A binder for this site on a Mycobacteriales phosphatidic acid phosphatase type 2/haloperoxidase domain-containing protein faced a mixed chemical problem. It had to cover largely nonpolar helices while accommodating the histidines, arginines and glutamate beside them. All structures and binding outcomes here were computed, with designs compared by how their predicted interfaces scored, and none was measured.

Target sequence: MPNKLSIAESRVLESIQNAAFDVPGVVPTARGLSHLGEHALGWMGSAALGASLDKKRREGWVRIGAAAFTAHAASVVLKRIVRRKRPDYSYVRVGVKTPSRLSFPSSHATSTTAFLVGLSHLTGSKAPLVGVPVMMASRMVLGVHYPTDTVAGAAIGAATARAMTKEKDA

Starting 78-residue minibinder: QESIAKILKKIVVLMFFVETAAALAAGEDYEEELKHWREIMRRAGISESTIDRVVDAAENGLPPSELGEFLESVLADE

The predicted pose of the binder on its target:
Amino acid sequence: MPNKLSIAESRVLESIQNAAFDVPGVVPTARGLSHLGEHALGWMGSAALGASLDKKRREGWVRIGAAAFTAHAASVVLKRIVRRKRPDYSYVRVGVKTPSRLSFPSSHATSTTAFLVGLSHLTGSKAPLVGVPVMMASRMVLGVHYPTDTVAGAAIGAATARAMTKEKDA
Amino acid sequence: QESIAKILKKIVVLMFFVETAAALAAGEDYEEELKHWREIMRRAGISESTIDRVVDAAENGLPPSELGEFLESVLADE
């Protein structure tokens, strides 16, 4: 049985879905983002491509890929420790199939945030960071994560990228 | 001098091992997860014989300490 916090968060999901789920383009876009970030493969592939094409900053791209991998692996481990089940309520619609029943933390939020923070460090621009709340919202609109799953994921991903993609930060 | 295609294949296989250990610990939907990963490896351009070798290694419990060497050998002809 879900706890009181999870039930309260599920009502946040219901409110988000009442506003957004039936808006044309929202669910298809959220599904596209879900596929892009699945298993962190889109981010690691993008980093590998960046390392190949942008040789001046190759080491930076490699660090971004390593950060996305490490963040994702950490999220997989944490899912097994925490074992929070995904939202499963009659009033919450589910807009995409997920490879795991484990909700906390959101692996999509984790690896995406590690990638985008790392890209922000590499480029010197904060523009990539816009994608962090976009990915978090996409998971909630699809009904597959609680808000706290996405916040924890973003925090872990940001911490990982900070540790692995800032040059000479120590 | 690895091609981008070889690197992507290594990434896919590596993530399969990361996710497989976690999935085995969860004890659920292993068959569906395996079908899913075979399709991902196929889309990455990994040959069926190599996919079979990767899955066999995972099912037989390839030690994490041997994974790097395994990746190099199993993808050598890809």
């Amino acid at each position: 049985m879900p706890n009181k916090l999870s039930i309260a968060e599920s009502r946040v999901l219901e409110s988000i879905q009442n506003a957004a789920f039936d808006v044309p383009g929202v669910v298809p876009t959220a599904r596209g983002l879900s596929h892009l970030g699945e298993h962190a493969l889109g981010w690691m592939g993008s980093a590998a491509l960046g390392a190949s094409l942008d040789k001046k900053r190759r080491e930076g791209w490699v660090r971004i890929g390593a950060a996305a991998f490490t963040a994702h692996a950490a999220s997989v481990v944490l899912k097994r420790i925490v074992r929070r089940k995904r939202p499963d309520y009659s009033y919450v619609r589910v807009g995409v199939k997920t490879p795991s029943r484990l909700s906390f933390p959101s692996s999509h939020a984790t690896s995406t945030t590690a990638f985008l923070v790392g890209l922000s460090h590499l480029t010197g621009s904060k523009a990539p960071l816009v994608g962090v709340p976009v990915m978090m919202a996409s998971r909630m609109v699809l009904g597959v994560h609680y808000p706290t799953d996405t916040v924890a994921g973003a925090a872990i991903g940001a911490a990982t990228a900070r540790a692995m993609t800032k040059e000479k930060d120590a | 001098q690895e091609s981008i295609a070889k690197i992507l294949k290594k990434i896919v296989v590596l993530m399969f091992f990361v996710e497989t250990a976690a999935a085995l610990a969860a004890g659920e939907d292993y068959e569906e997860e395996l079908k899913h990963w075979r399709e991902i490896m196929r889309r990455a351009g990994i040959s069926e014989s190599t996919i079979d070798r990767v899955v066999d290694a995972a099912e037989n419990g390839l030690p994490p300490s041997e994974l790097g060497e395994f990746l190099e050998s199993v993808l050598a002809d890809e």

Binder helix 1 initially lay along the target's helices, while helix 2 met the target loop carrying Glu38 and His39. Each variant was made from, and compared with, the working design, the best one so far. Substitutions always refer to the binder.

## Variant 1: positions 12 and 67

Val12Thr with Leu67Ile was predicted to improve binding and became the working design. In helix 1, Val12 had rested against target Leu41, which the more polar threonine only grazed. Position 67, in helix 4, made no lasting target contact with either residue. The contacts did not explain the gain.

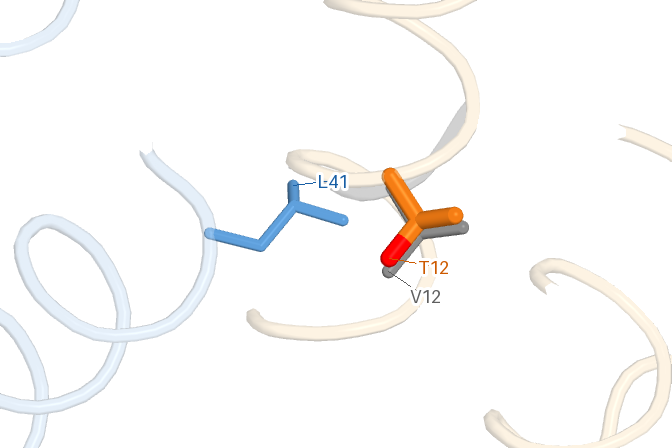
Val12Thr beside target Leu41, with the old side chain gray, the new one orange and target residues blue. These views use one predicted model apiece and draw its polar contacts as dashes; only those that persist from model to model count as bonds in the text.

## Variant 2: positions 33 and 37

Glu33Val with Trp37Thr scored far below the working design and was dropped. In helix 2, Glu33 had brushed target Pro99 and Trp37 had leaned on target His39. The variant could not be placed reliably. Losing the broad indole ring may have mattered, but so may losing the charge.

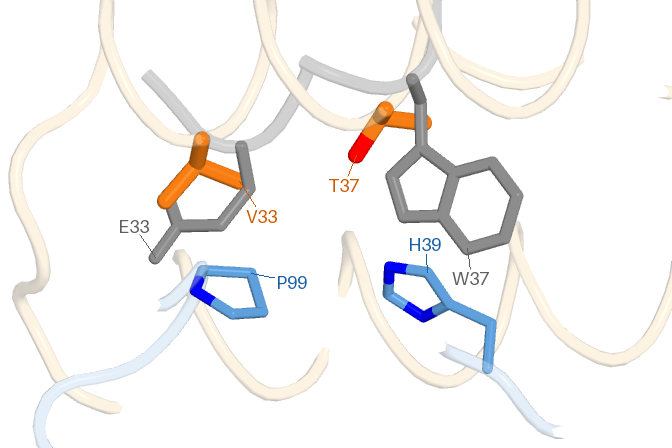
Trp37Thr and Glu33Val with target His39 and Pro99.

## Variant 3: positions 11 and 19

Ile11Val with Glu19Leu was predicted to bind much worse and was discarded. Binder Glu19 had hydrogen-bonded to target His39 and His72, which leucine cannot do. The binder settled differently, with position 11 moving from target Met44 to Leu49, and Leu19 meeting target Leu119. Those hydrogen bonds may have fixed the original orientation.

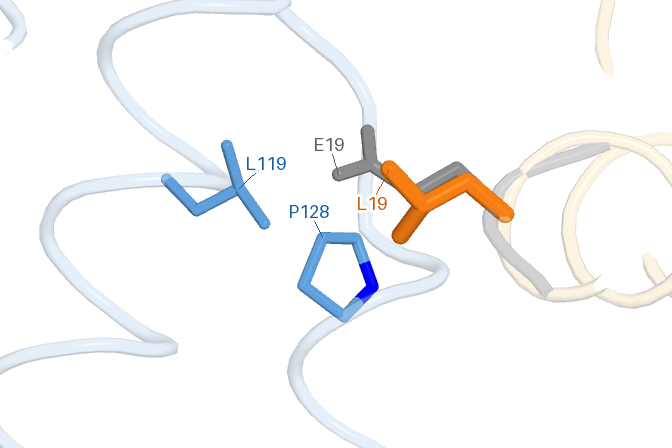
Glu19Leu near target Leu119 and Pro128, with the old binder laid onto the new pose.

## Variant 4: position 8

Leu8Ala was expected to hurt binding badly and was not kept. Leu8, in helix 1, had covered target Gly45, whereas alanine made no stable contact. Glycine leaves a hollow on a helix surface, and a methyl group was probably too short to fill it.

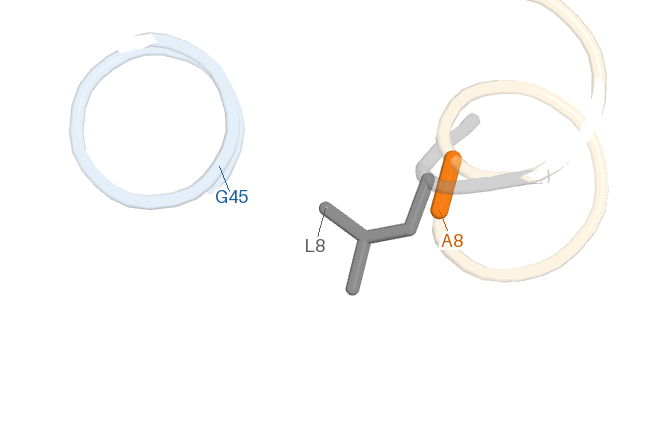
Leu8Ala opposite target Gly45.

## Variant 5: position 8

Leu8Arg scored far below the working design and was set aside. Arginine also lost the contact with target Gly45. Length alone was evidently insufficient, perhaps because a charged group is costly to bury among nonpolar residues.

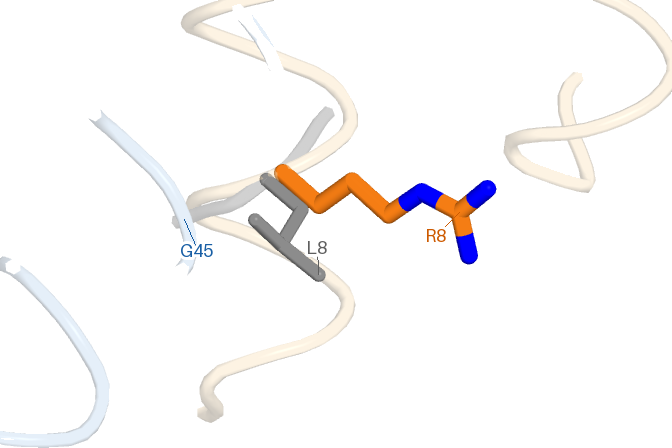
Leu8Arg opposite target Gly45.

## Variant 6: positions 19 and 40

Glu19Leu with Ile40Leu was predicted to impair binding severely and was dropped. No dependable pose emerged. Binder Ile40, in helix 2, had only skimmed target His39 and Leu41, whereas Glu19 had bonded to both histidines and touched target Val76. Suspicion again fell on Glu19Leu, though it was never tested alone.

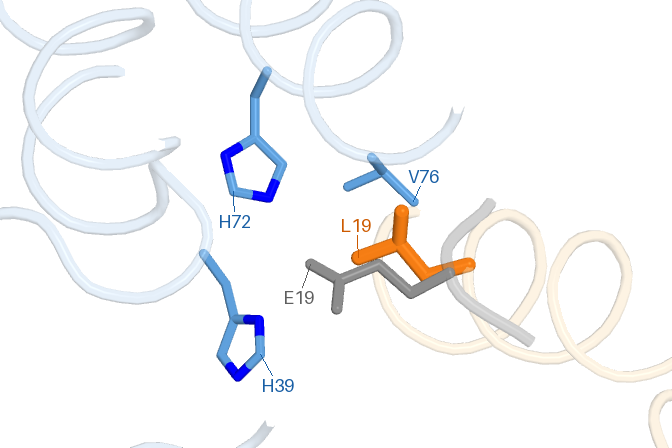
Glu19Leu with target His39, His72 and Val76, the variant laid onto the earlier pose.

## Variant 7: position 28

Glu28Trp was predicted to bind far worse, so glutamate stayed. From a binder loop, Glu28 had formed salt bridges with target Arg80 and Arg83. Tryptophan lay against target Leu102 instead, and that nonpolar contact apparently could not replace the charge pairing.

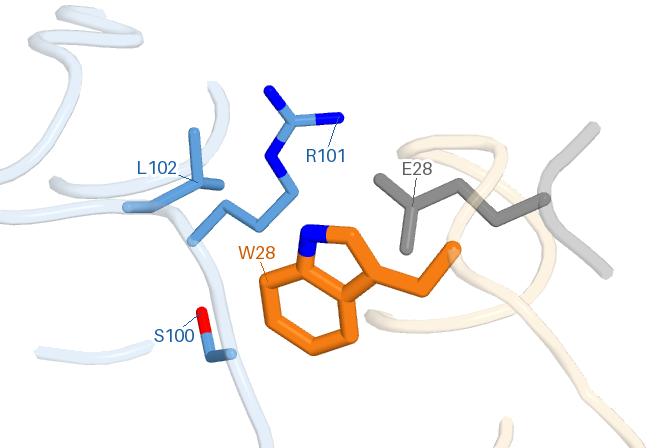
Glu28Trp near target Ser100, Arg101 and Leu102, with the old binder laid onto the new pose.

## Variant 8: positions 4 and 8

Ile4Leu with Leu8Phe scored above the working design and replaced it. Early in helix 1, position 4 kept target Ala48 and exchanged Ser52 for Leu49. Phe8 covered target Gly45 and also reached Leu41, while binder Ala22 and Glu28 gained packing against target Arg80. A flat ring plausibly suited the glycine hollow, although either substitution could have contributed.

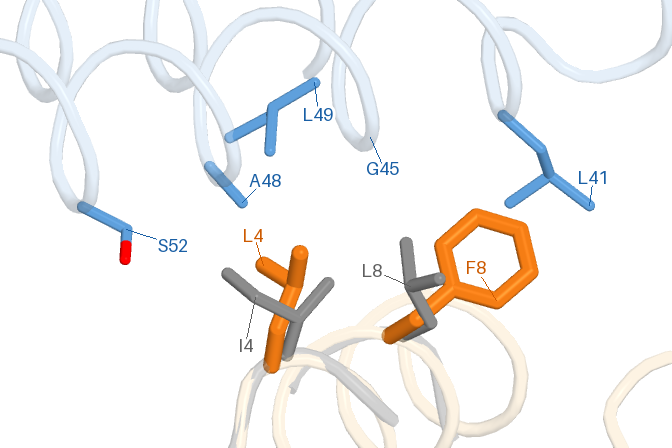
Ile4Leu and Leu8Phe with target Leu41, Gly45, Ala48, Leu49 and Ser52.

## Variant 9: position 26

Ala26Met was expected to hurt binding and was not adopted. Both residues, late in helix 1, rested against target Arg80. Methionine found no additional partner and may have crowded the neighboring salt bridges.

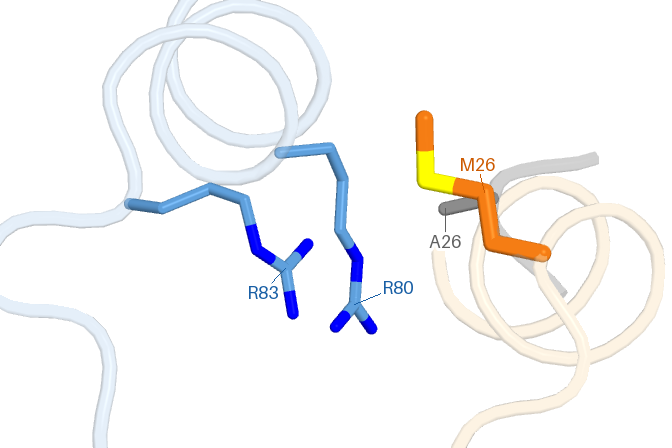
Ala26Met beside target Arg80 and Arg83.

## Variant 10: positions 20 and 21

Thr20Ile with Ala21Gly scored about level with the working design, which stood. Neither helix 1 position engaged the target consistently, before or after. Elsewhere, binder Trp37 gained target Leu41 and binder Ala26 lost target Arg80, with little net effect.

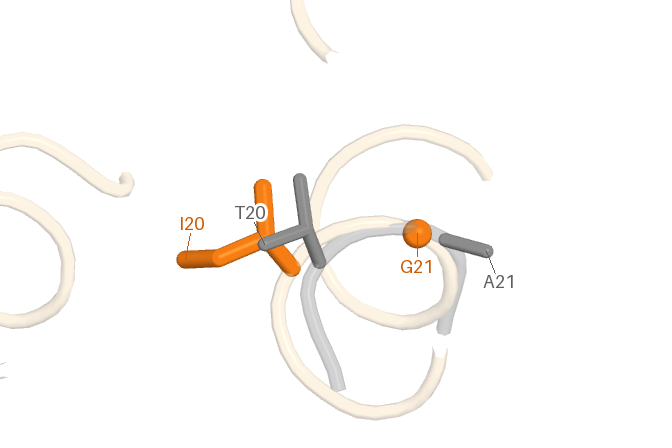
Thr20Ile and Ala21Gly, with no target residue close enough to draw.

## Variant 11: positions 8 and 21

Phe8Met with Ala21Gly was predicted to impair binding greatly and was discarded. Methionine kept target Gly45 but lost Leu41, as did binder Thr12, and binder Glu28 stopped packing against target Arg80. Gly21 remained out of contact and had been tolerated in variant 10, so replacing the ring with a flexible chain was the likelier cause.

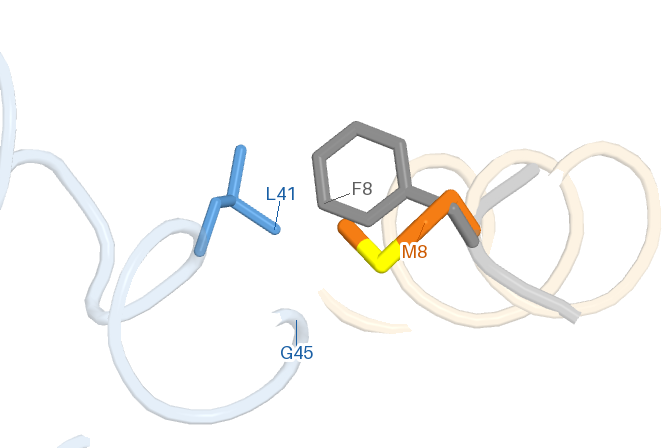
Phe8Met with target Leu41 and Gly45.

## Variant 12: position 28

Glu28Asp was predicted to bind better and was carried forward. Aspartate, one methylene shorter, gave up packing against target Arg80 but kept the salt bridges to Arg80 and Arg83. Binder Glu33 gained its own bridge to Arg80 and a contact with target Ser100. The shorter acid may have let two carboxylates share one arginine.

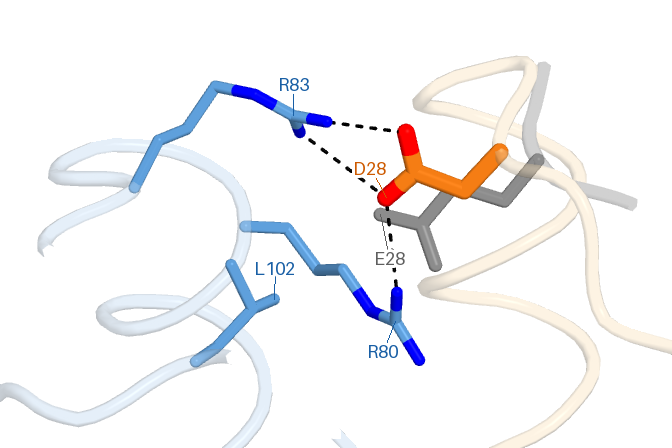
Glu28Asp with target Arg80, Arg83 and Leu102.

## Variant 13: position 11

Ile11Val left predicted binding essentially unchanged, and isoleucine was retained. Valine still met target Met44, though binder Met15 lost that contact. This tolerance pointed further toward Glu19Leu as the problem in variant 3.

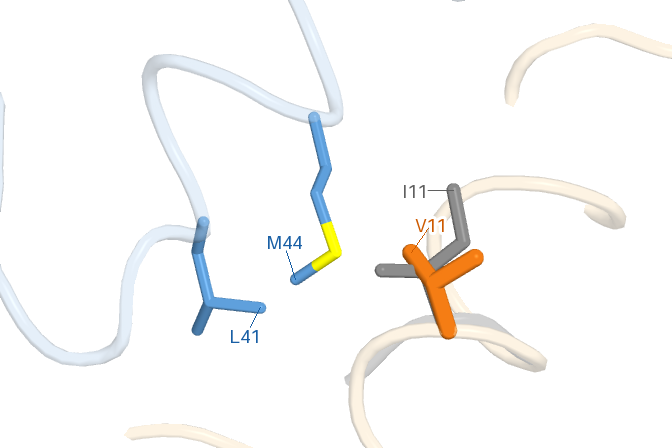
Ile11Val beside target Leu41 and Met44.

## Variant 14: positions 4 and 40

Leu4Arg with Ile40Ala scored below the working design and was dropped. Arginine hydrogen-bonded to target Ser52 but surrendered leucine's contacts with Ala48 and Leu49. Ala40 only brushed target His39, where isoleucine had by now fitted closely, and binder His36 lost its hydrogen bond to target Glu38. One new polar bond apparently could not offset losses at two sites.

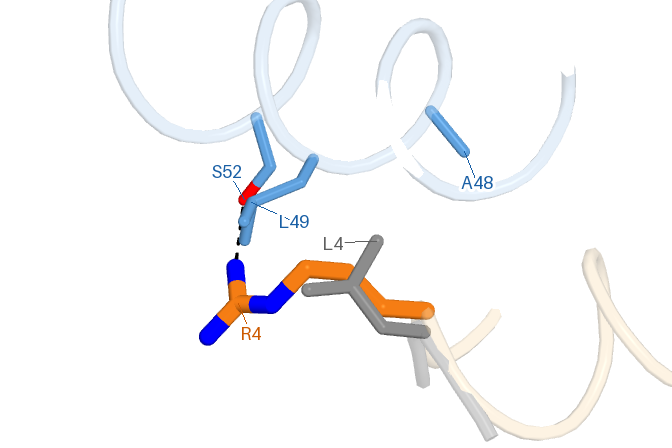
Leu4Arg with target Ala48, Leu49 and Ser52.

## Variant 15: position 43

Arg43Gln made little difference to predicted binding and was not taken up. This helix 2 residue traded a glancing contact with target Glu38 for one with target His35, suggesting that its charge contributed little.

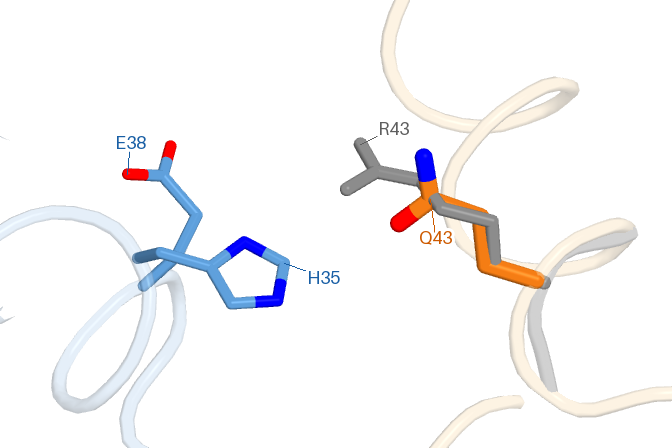
Arg43Gln near target His35 and Glu38.

## Variant 16: positions 19 and 22

Glu19Asp with Ala22Pro was predicted to bind worse and was set aside. Aspartate kept both histidine hydrogen bonds but lost target Val76. Proline pressed against target Val76 and Arg80, which alanine had only grazed, yet binder positions 4, 12 and 26 each lost a contact. Either the shorter acid or proline's disruption of helical hydrogen bonding could have shifted helix 1.

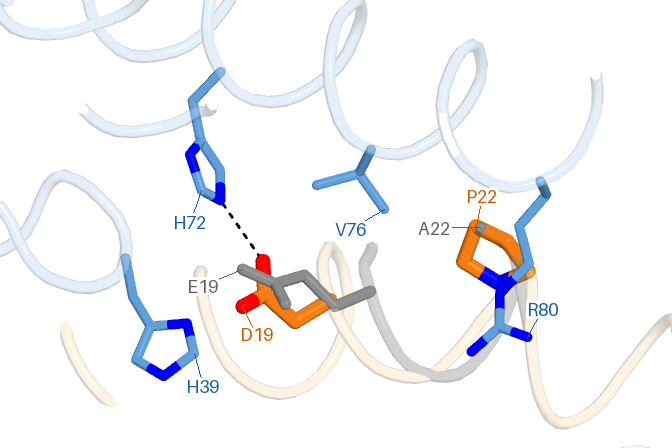
Glu19Asp and Ala22Pro with target His39, His72, Val76 and Arg80.

## The final design

Variant 12 was the best overall, carrying Ile4Leu, Leu8Phe, Val12Thr, Glu28Asp and Leu67Ile. It scored far above the start, with a confidently predicted interface.

Final sequence: QESLAKIFKKITVLMFFVETAAALAAGDDYEEELKHWREIMRRAGISESTIDRVVDAAENGLPPSEIGEFLESVLADE

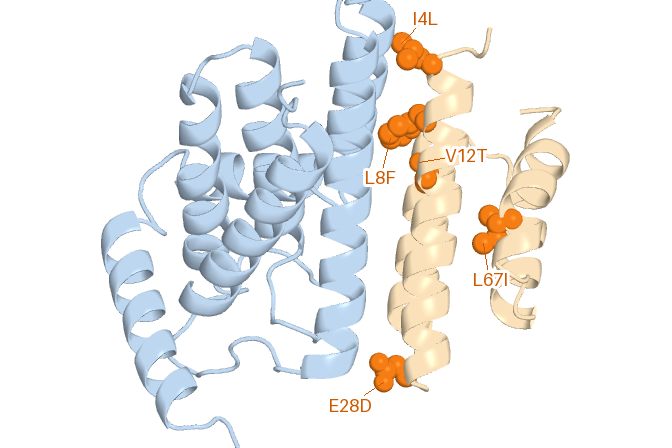
The final complex, with the target pale blue, the binder pale orange and side chains differing from the start as orange spheres.

The predictions favored a nonpolar face on binder helix 1. Leu4 met target Ala48, Leu49 and Ser52, Phe8 spanned Leu41 and Gly45, and isoleucine or valine at position 11 met Met44. Binder Leu14, Met15 and Val18, never varied, surrounded target Phe69.

At the polar edge, they favored binder Glu19 between target His39 and His72, a short acid at position 28 for Arg80 and Arg83, and a small residue at 26. From helix 2, Glu33 paired with target Arg80, His36 hydrogen-bonded to Glu38 and His39, and Trp37 and Ile40 lay against His39.

The clearest things to avoid, by these predictions, were a tiny or charged side chain at position 8, tryptophan in place of the acid at 28, and added bulk at 26. Evidence from paired substitutions also argued against methionine at 8 and leucine at 19.